Mutations in a minibinder against ribosomal RNA small subunit methyltransferase B

The starting design is a 63-residue minibinder that lays its fourth strand along a strand of the target, ribosomal RNA small subunit methyltransferase B from Bacillota. All structures and outcomes described here are computed predictions, not laboratory measurements.

Target sequence: MKYTKKEQDLSQLQTIQVSLLQSVAPLLKAGGTLVYSTCTVDREENQEVIEKFLREHPEFEGDTAFAERMPVAIKPLINGYDVQIFPQDFGSDGFYIACLRKKVE

Starting design: QNKKFKNKKLRIIKMIIKGRLIGIFIVEDEETGEIDAAILIVPKGKEEIFEKIKKLILLILLN

A model of the two together, with the target as the first chain:
Amino acid sequence: MKYTKKEQDLSQLQTIQVSLLQSVAPLLKAGGTLVYSTCTVDREENQEVIEKFLREHPEFEGDTAFAERMPVAIKPLINGYDVQIFPQDFGSDGFYIACLRKKVE
Amino acid sequence: QNKKFKNKKLRIIKMIIKGRLIGIFIVEDEETGEIDAAILIVPKGKEEIFEKIKKLILLILLN
């Protein structure tokens, strides 16, 4: 199956970004925090990276206390452990933030 | 909460992969050597946006 050049680039970036998360995952202490952020609105680099990482790493979970630590202007946009900001929300670049926690056994 | 950063070492690793700037911040406890936090930022090659996201994420970690 062939992808367009854009689809191929995004798929390669997704793989790289998941691999970087996987490289730091074993280094974190139990209860440690892992934050992932991009300046894009593409699900392939954002939600899908986190979903794939969490699916393969049961020792991690979404940090749903994330919203309590965010500025009040962003809180209504938060979906559990992540937030996607589109350019039209604040008249700036879009960006994505996800906050994960390594479980304590 | 401010005590969380008194004995912390921040390491910053920047790389360029497929034309994208990628930054990794490692928050290490100087006494134990444990890594308390890691932050991966993909700011699309814009240093100013990298710094803004870094500041926001540090607010997350300080609370």

Binder residues D36, A38, L40 and V42 form backbone hydrogen bonds along target T33 to C39. The binder's helix sets L56, I57 and I60 against a largely nonpolar target patch that includes V35, F66, M70 and I97. Binder I17, K18, R20 and I22 meet the target's helical stretch from Q12 to L20.

The first variant is V42I/N63M. V42, in the pairing strand, rests against target Q17 and T38, while the terminal N63 only grazes target R69. Predicted binding is about the same. I42 keeps the backbone bonds and adds target Y36, without evident benefit, and M63 finds no stable partner. The starting design remains the running best.

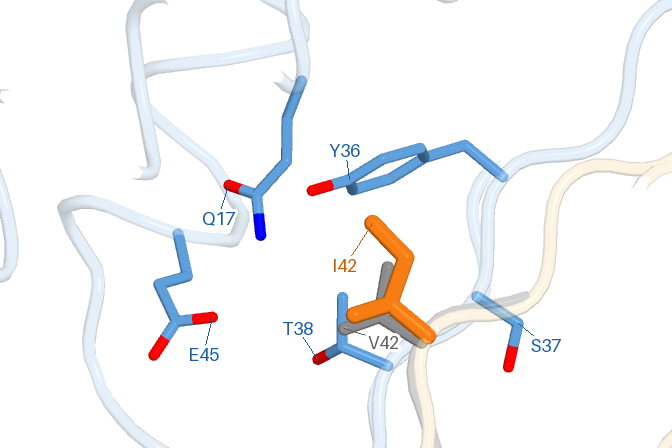
V42I beside target Q17, Y36 and T38, with the old side chain gray, the new one orange and target residues blue. The close-ups each come from a single predicted structure, whose polar contacts are dashed; the description keeps to bonds found in a majority of the models.

I57F enlarges a helix residue that lies against target V35. Computed binding holds level. F57 also reaches target I97, but binder L56 loses that contact, so the ring may simply trade one nonpolar contact for another.

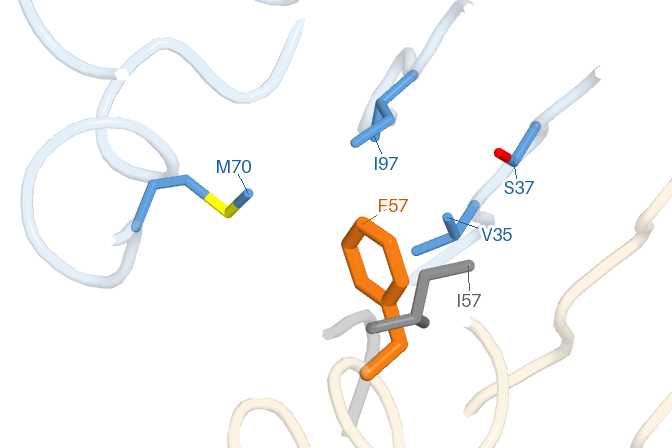
I57F with target V35, M70 and I97.

M15A/N63F alters two marginal contacts, M15 in the second strand with target L20 and N63 with target R69. The pair is expected to make little difference. A15 has no lasting contact, and F63 still only skims R69.

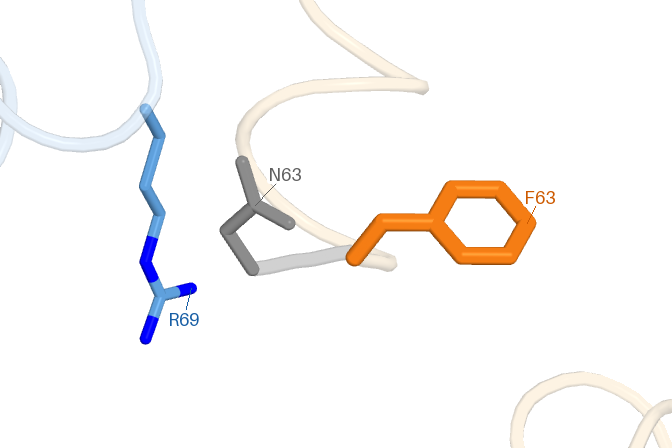
N63F with target R69.

In L56I/N63M, the helix leucine being replaced touches target M70, P71, F95 and I97, and N63 brushes target R69. Predicted binding hardly moves. I56 retains only a faint contact with I97, while M63 settles against R69. The contacts do not clearly explain why losing so much packing costs so little.

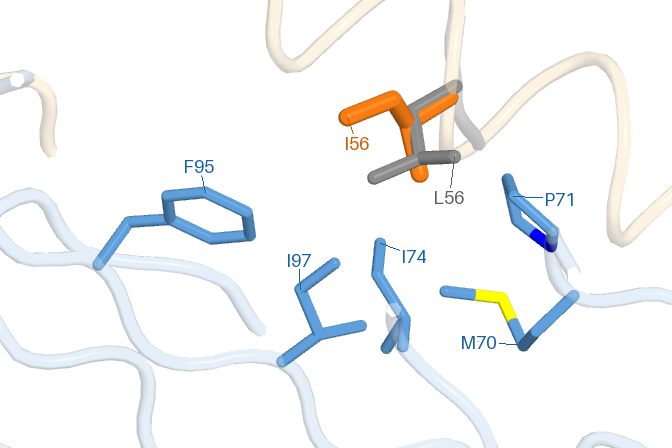
L56I with target M70, P71, F95 and I97.

N2K adds a positive charge at a loop position with no regular target contact. Computed binding is essentially unchanged. K2 also stays off the interface, although binder L56 loses touch with target I97.

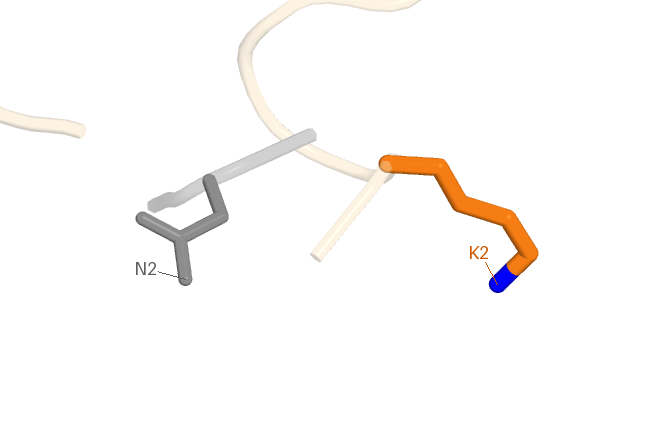
N2K, with the old binder overlaid on the new pose and no target residue close enough to draw.

A37Q/N63D replaces an alanine in the pairing strand that sits against target T33, along with the asparagine near target R69. Predicted binding is weaker. Q37 only grazes target L28 and T33, D63 has no stable contact, and binder L61 loses T33, though binder A38 gains L28. A longer polar side chain may fit poorly at position 37, but neither mutation is tested alone.

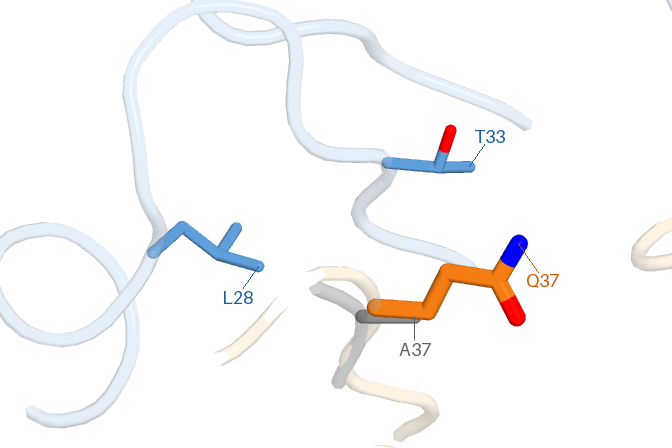
A37Q with target L28 and T33.

K18L/I60D changes two separate regions. Loop residue K18 hydrogen-bonds to target Q12 and touches target L13 and I16. I60, in the helix, contacts target F66, R69 and M70, with a backbone hydrogen bond to R69. Computed binding goes up, and this variant becomes the running best. L18 lies against Q12 and I16, D60 only skims target R69 and P71, and binder K46 gains packing with target D93. Leucine may suit the partly nonpolar target helix well enough to outweigh the packing lost at position 60, although the two effects are not separated.

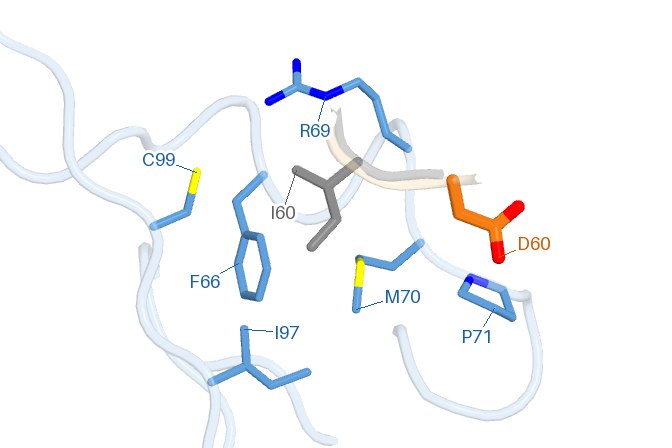
I60D with target F66, R69, M70 and P71.

P43T, made on that design, replaces a proline at the end of the pairing strand that lightly touches target C39. The mutation is expected to help and is carried forward. T43 sits more fully against C39, while binder M15 gains target L20 and binder L61 gains target R69; the K46 packing is lost. Threonine has a backbone NH and favors extended strands, so it plausibly lets this end of the strand settle onto the target.

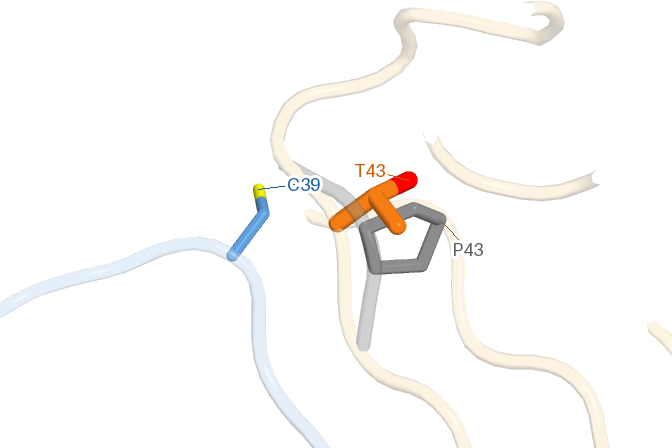
P43T with target C39.

N7G removes a loop side chain that has no consistent contact with the target. Predicted binding matches the running best, now K18L/P43T/I60D. G7 likewise has no partner. Elsewhere, binder K44 gains target T40 and binder K46 loses its salt bridge to target D93.

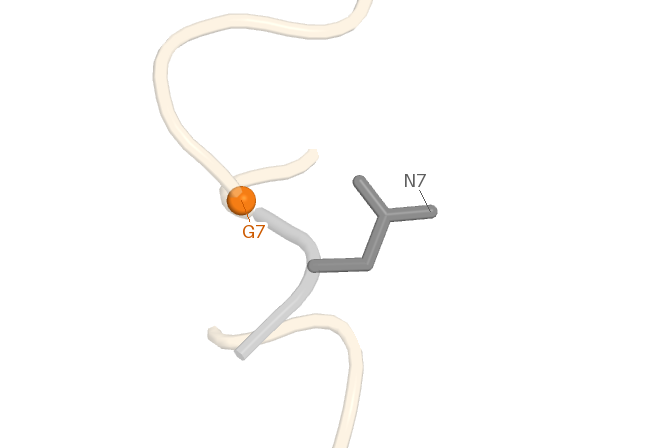
N7G, with no target residue close enough to draw.

L18H/I49E puts polar side chains in place of L18, which now touches target Q12 and L13, and helix residue I49, which touches target D93. Computed binding stays about where it was. H18 keeps both neighbors and hydrogen-bonds to Q12, whereas E49 brings a negative charge close to D93. The new bond and the repulsion may cancel, or both may be minor.

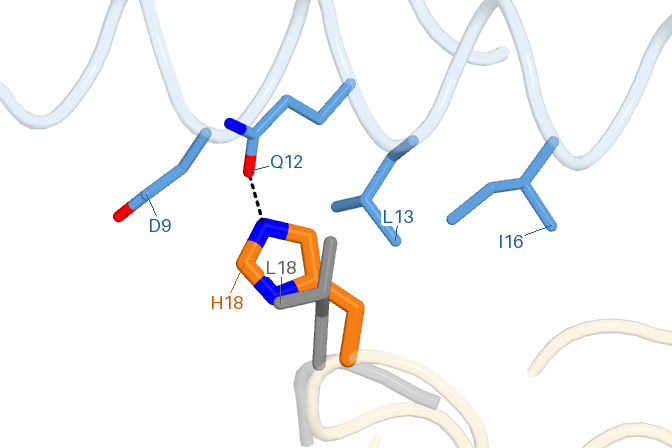
L18H with target Q12, L13 and I16.

E34I/L56F changes a loop residue lying against target K29 and a helix residue contacting target M70, P71 and I97. This is expected neither to help nor to hurt. I34 keeps K29, F56 keeps M70 and P71, and binder I57 takes over I97, while binder L61 loses target M70 and C99. The helix packing seems to be redistributed without being improved.

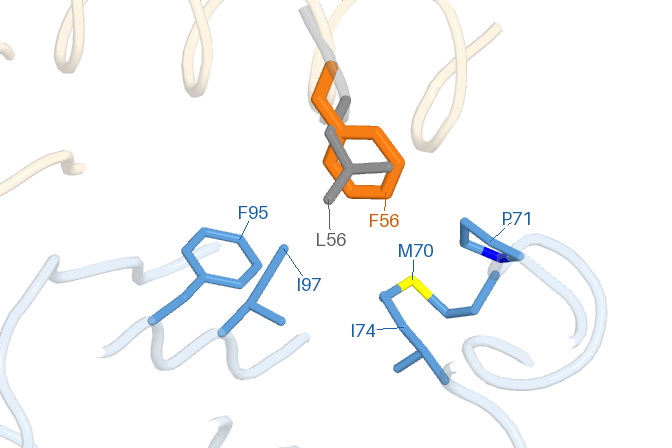
L56F with target M70, P71 and I97.

I35V/K52R makes two conservative changes. Loop residue I35 meets target L27 and L28 and bonds to the backbone of target K29, while K52, in the helix, has no stable partner. Predicted binding is similar. Valine preserves those interactions and arginine stays clear of the target, suggesting that the extra carbon of isoleucine is dispensable here.

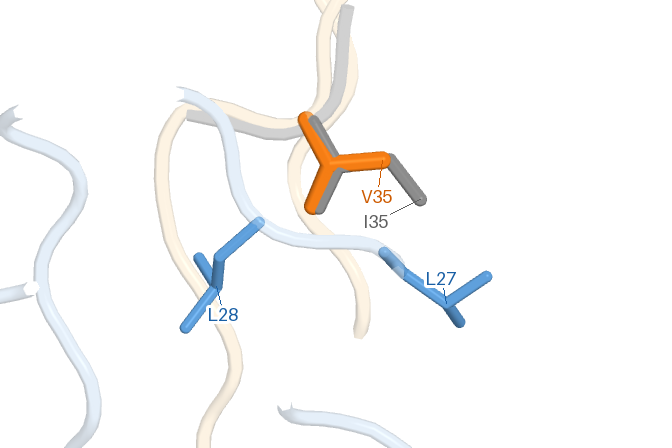
I35V with target L27 and L28.

E34F/D36E alters two residues that touch target K29. D36 also forms a salt bridge with it and a backbone bond to target T33. Computed binding shows no real change. F34 spreads onto target G31 and G32, and E36 hydrogen-bonds to T33 but gives up the salt bridge and backbone pairing. Binder I35 loses its backbone bond too, but new ones from binder A37 to target T33 and V35 may compensate.

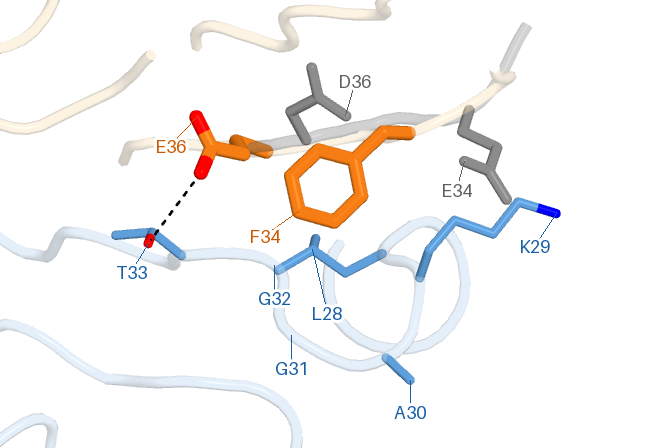
E34F/D36E with target K29, G31, G32 and T33.

I57T places a smaller, more polar residue at the helix position facing target V35. Computed binding goes down. T57 still touches V35, but binder L61 shifts from target F66 and R69 to target T33, and binder D60 moves against R69. Since phenylalanine was tolerated here in the starting design, the site probably needs a sizable nonpolar side chain more than one exact shape.

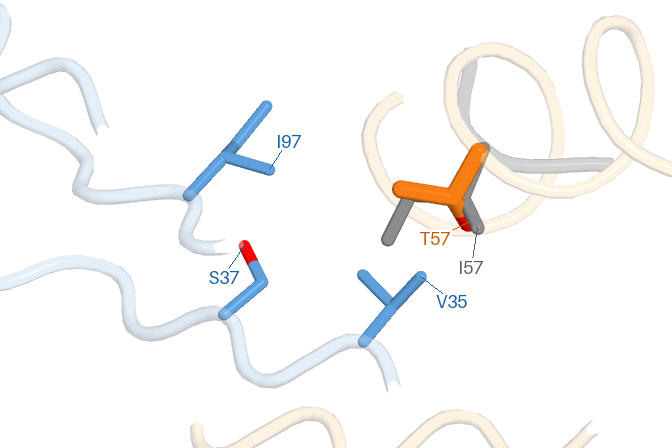
I57T with target V35, S37 and I97.

D36Q/A38L falls within the pairing strand, where D36 makes the salt bridge to target K29 and A38 faces target V24 and L28. Predicted binding is neither stronger nor weaker. Both new residues keep the packing partners and backbone bonds, although the salt bridge disappears and binder A37 loses target T33. Position 38 appears to have room for leucine, and the charge pair seems unnecessary in this combination.

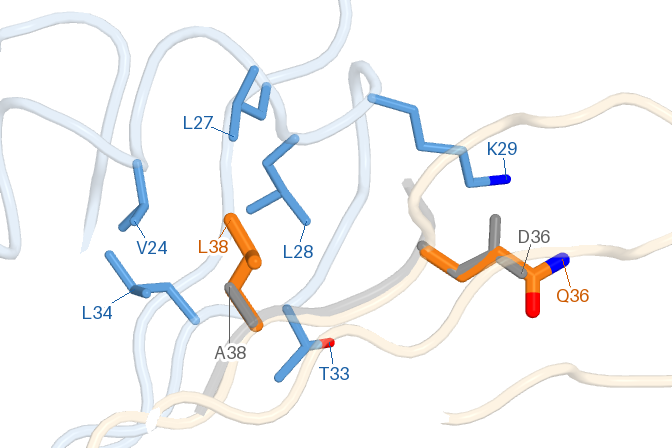
D36Q/A38L with target V24, L28, K29 and T33.

In K44Y/I53L, loop residue K44 starts against target C39, and helix residue I53 only brushes target S37, T38, C39 and F95. Computed binding remains level. Y44 adds target T40 and L53 rests on F95, gains perhaps offset by the loss of the salt bridge from binder K46 to target D93.

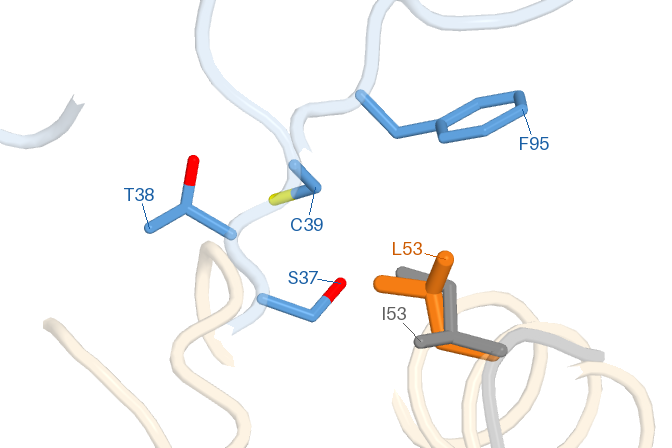
I53L with target S37, T38, C39 and F95.

F25V/D60I shrinks a third-strand residue with no regular target contact and restores isoleucine where D60 skims target R69 and P71. Predicted binding is stronger, making this the running best. I60 again contacts target F66, R69 and M70 and recovers its backbone hydrogen bond, while V25 stays off the interface. Binder I57 gains target I97, though binder L56 loses M70. Covering the nonpolar patch with isoleucine is the likeliest explanation, but an indirect effect of V25 cannot be excluded.

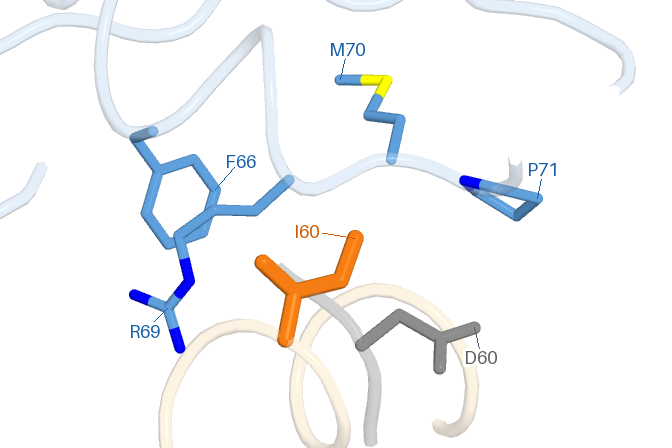
D60I with target F66, R69, M70 and P71.

I39R introduces a long, charged side chain midway along the pairing strand, where I39 lies against target V35. Predicted binding is far weaker, and the mutation is not kept. R39 still touches V35, but binder A38, L56 and I57 lose target V24, P71 and I97, respectively. Arginine is probably hard to accommodate in these nonpolar surroundings and disturbs both strand and helix.

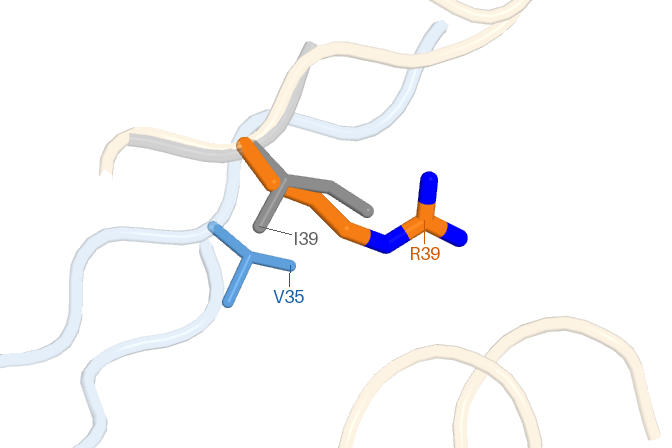
I39R with target V35.

The best design overall is K18L/F25V/P43T, with position 60 back at its original isoleucine. Its predicted binding is far stronger than that of the starting design, and its interface is modelled with confidence.

Final design: QNKKFKNKKLRIIKMIILGRLIGIVIVEDEETGEIDAAILIVTKGKEEIFEKIKKLILLILLN

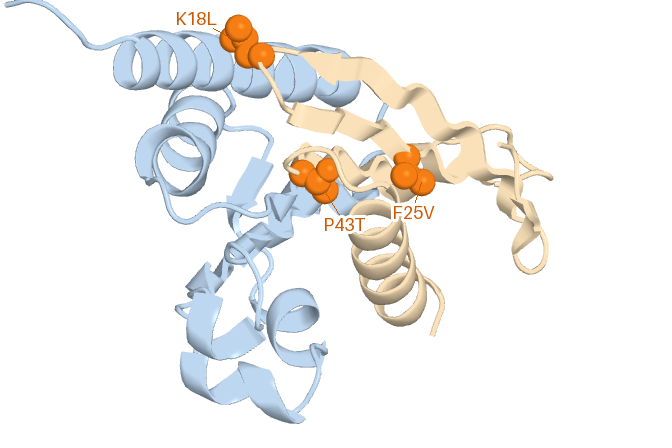
The final complex, with the target pale blue, the binder pale orange and side chains that differ from the start as orange spheres.

The predictions favor a binder whose strand pairs with the backbone of target T33 to C39 and carries nonpolar side chains at binder positions 37 to 40 and 42. Threonine is preferred to proline at position 43, the only gain traced to a single mutation. The binder's helix appears to need a sizable nonpolar residue at 57, against target V35, and probably at 60, against target F66 and M70. Leucine at 18 seems to suit the target helix, although histidine is tolerated in combination. Binder positions 34 to 36, 38 and 56 accept the substitutions tried, and added contacts at the edges bring no clear predicted gain. The changes to avoid are arginine at 39 above all, a small polar residue at 57 and, less certainly, a longer polar residue at 37.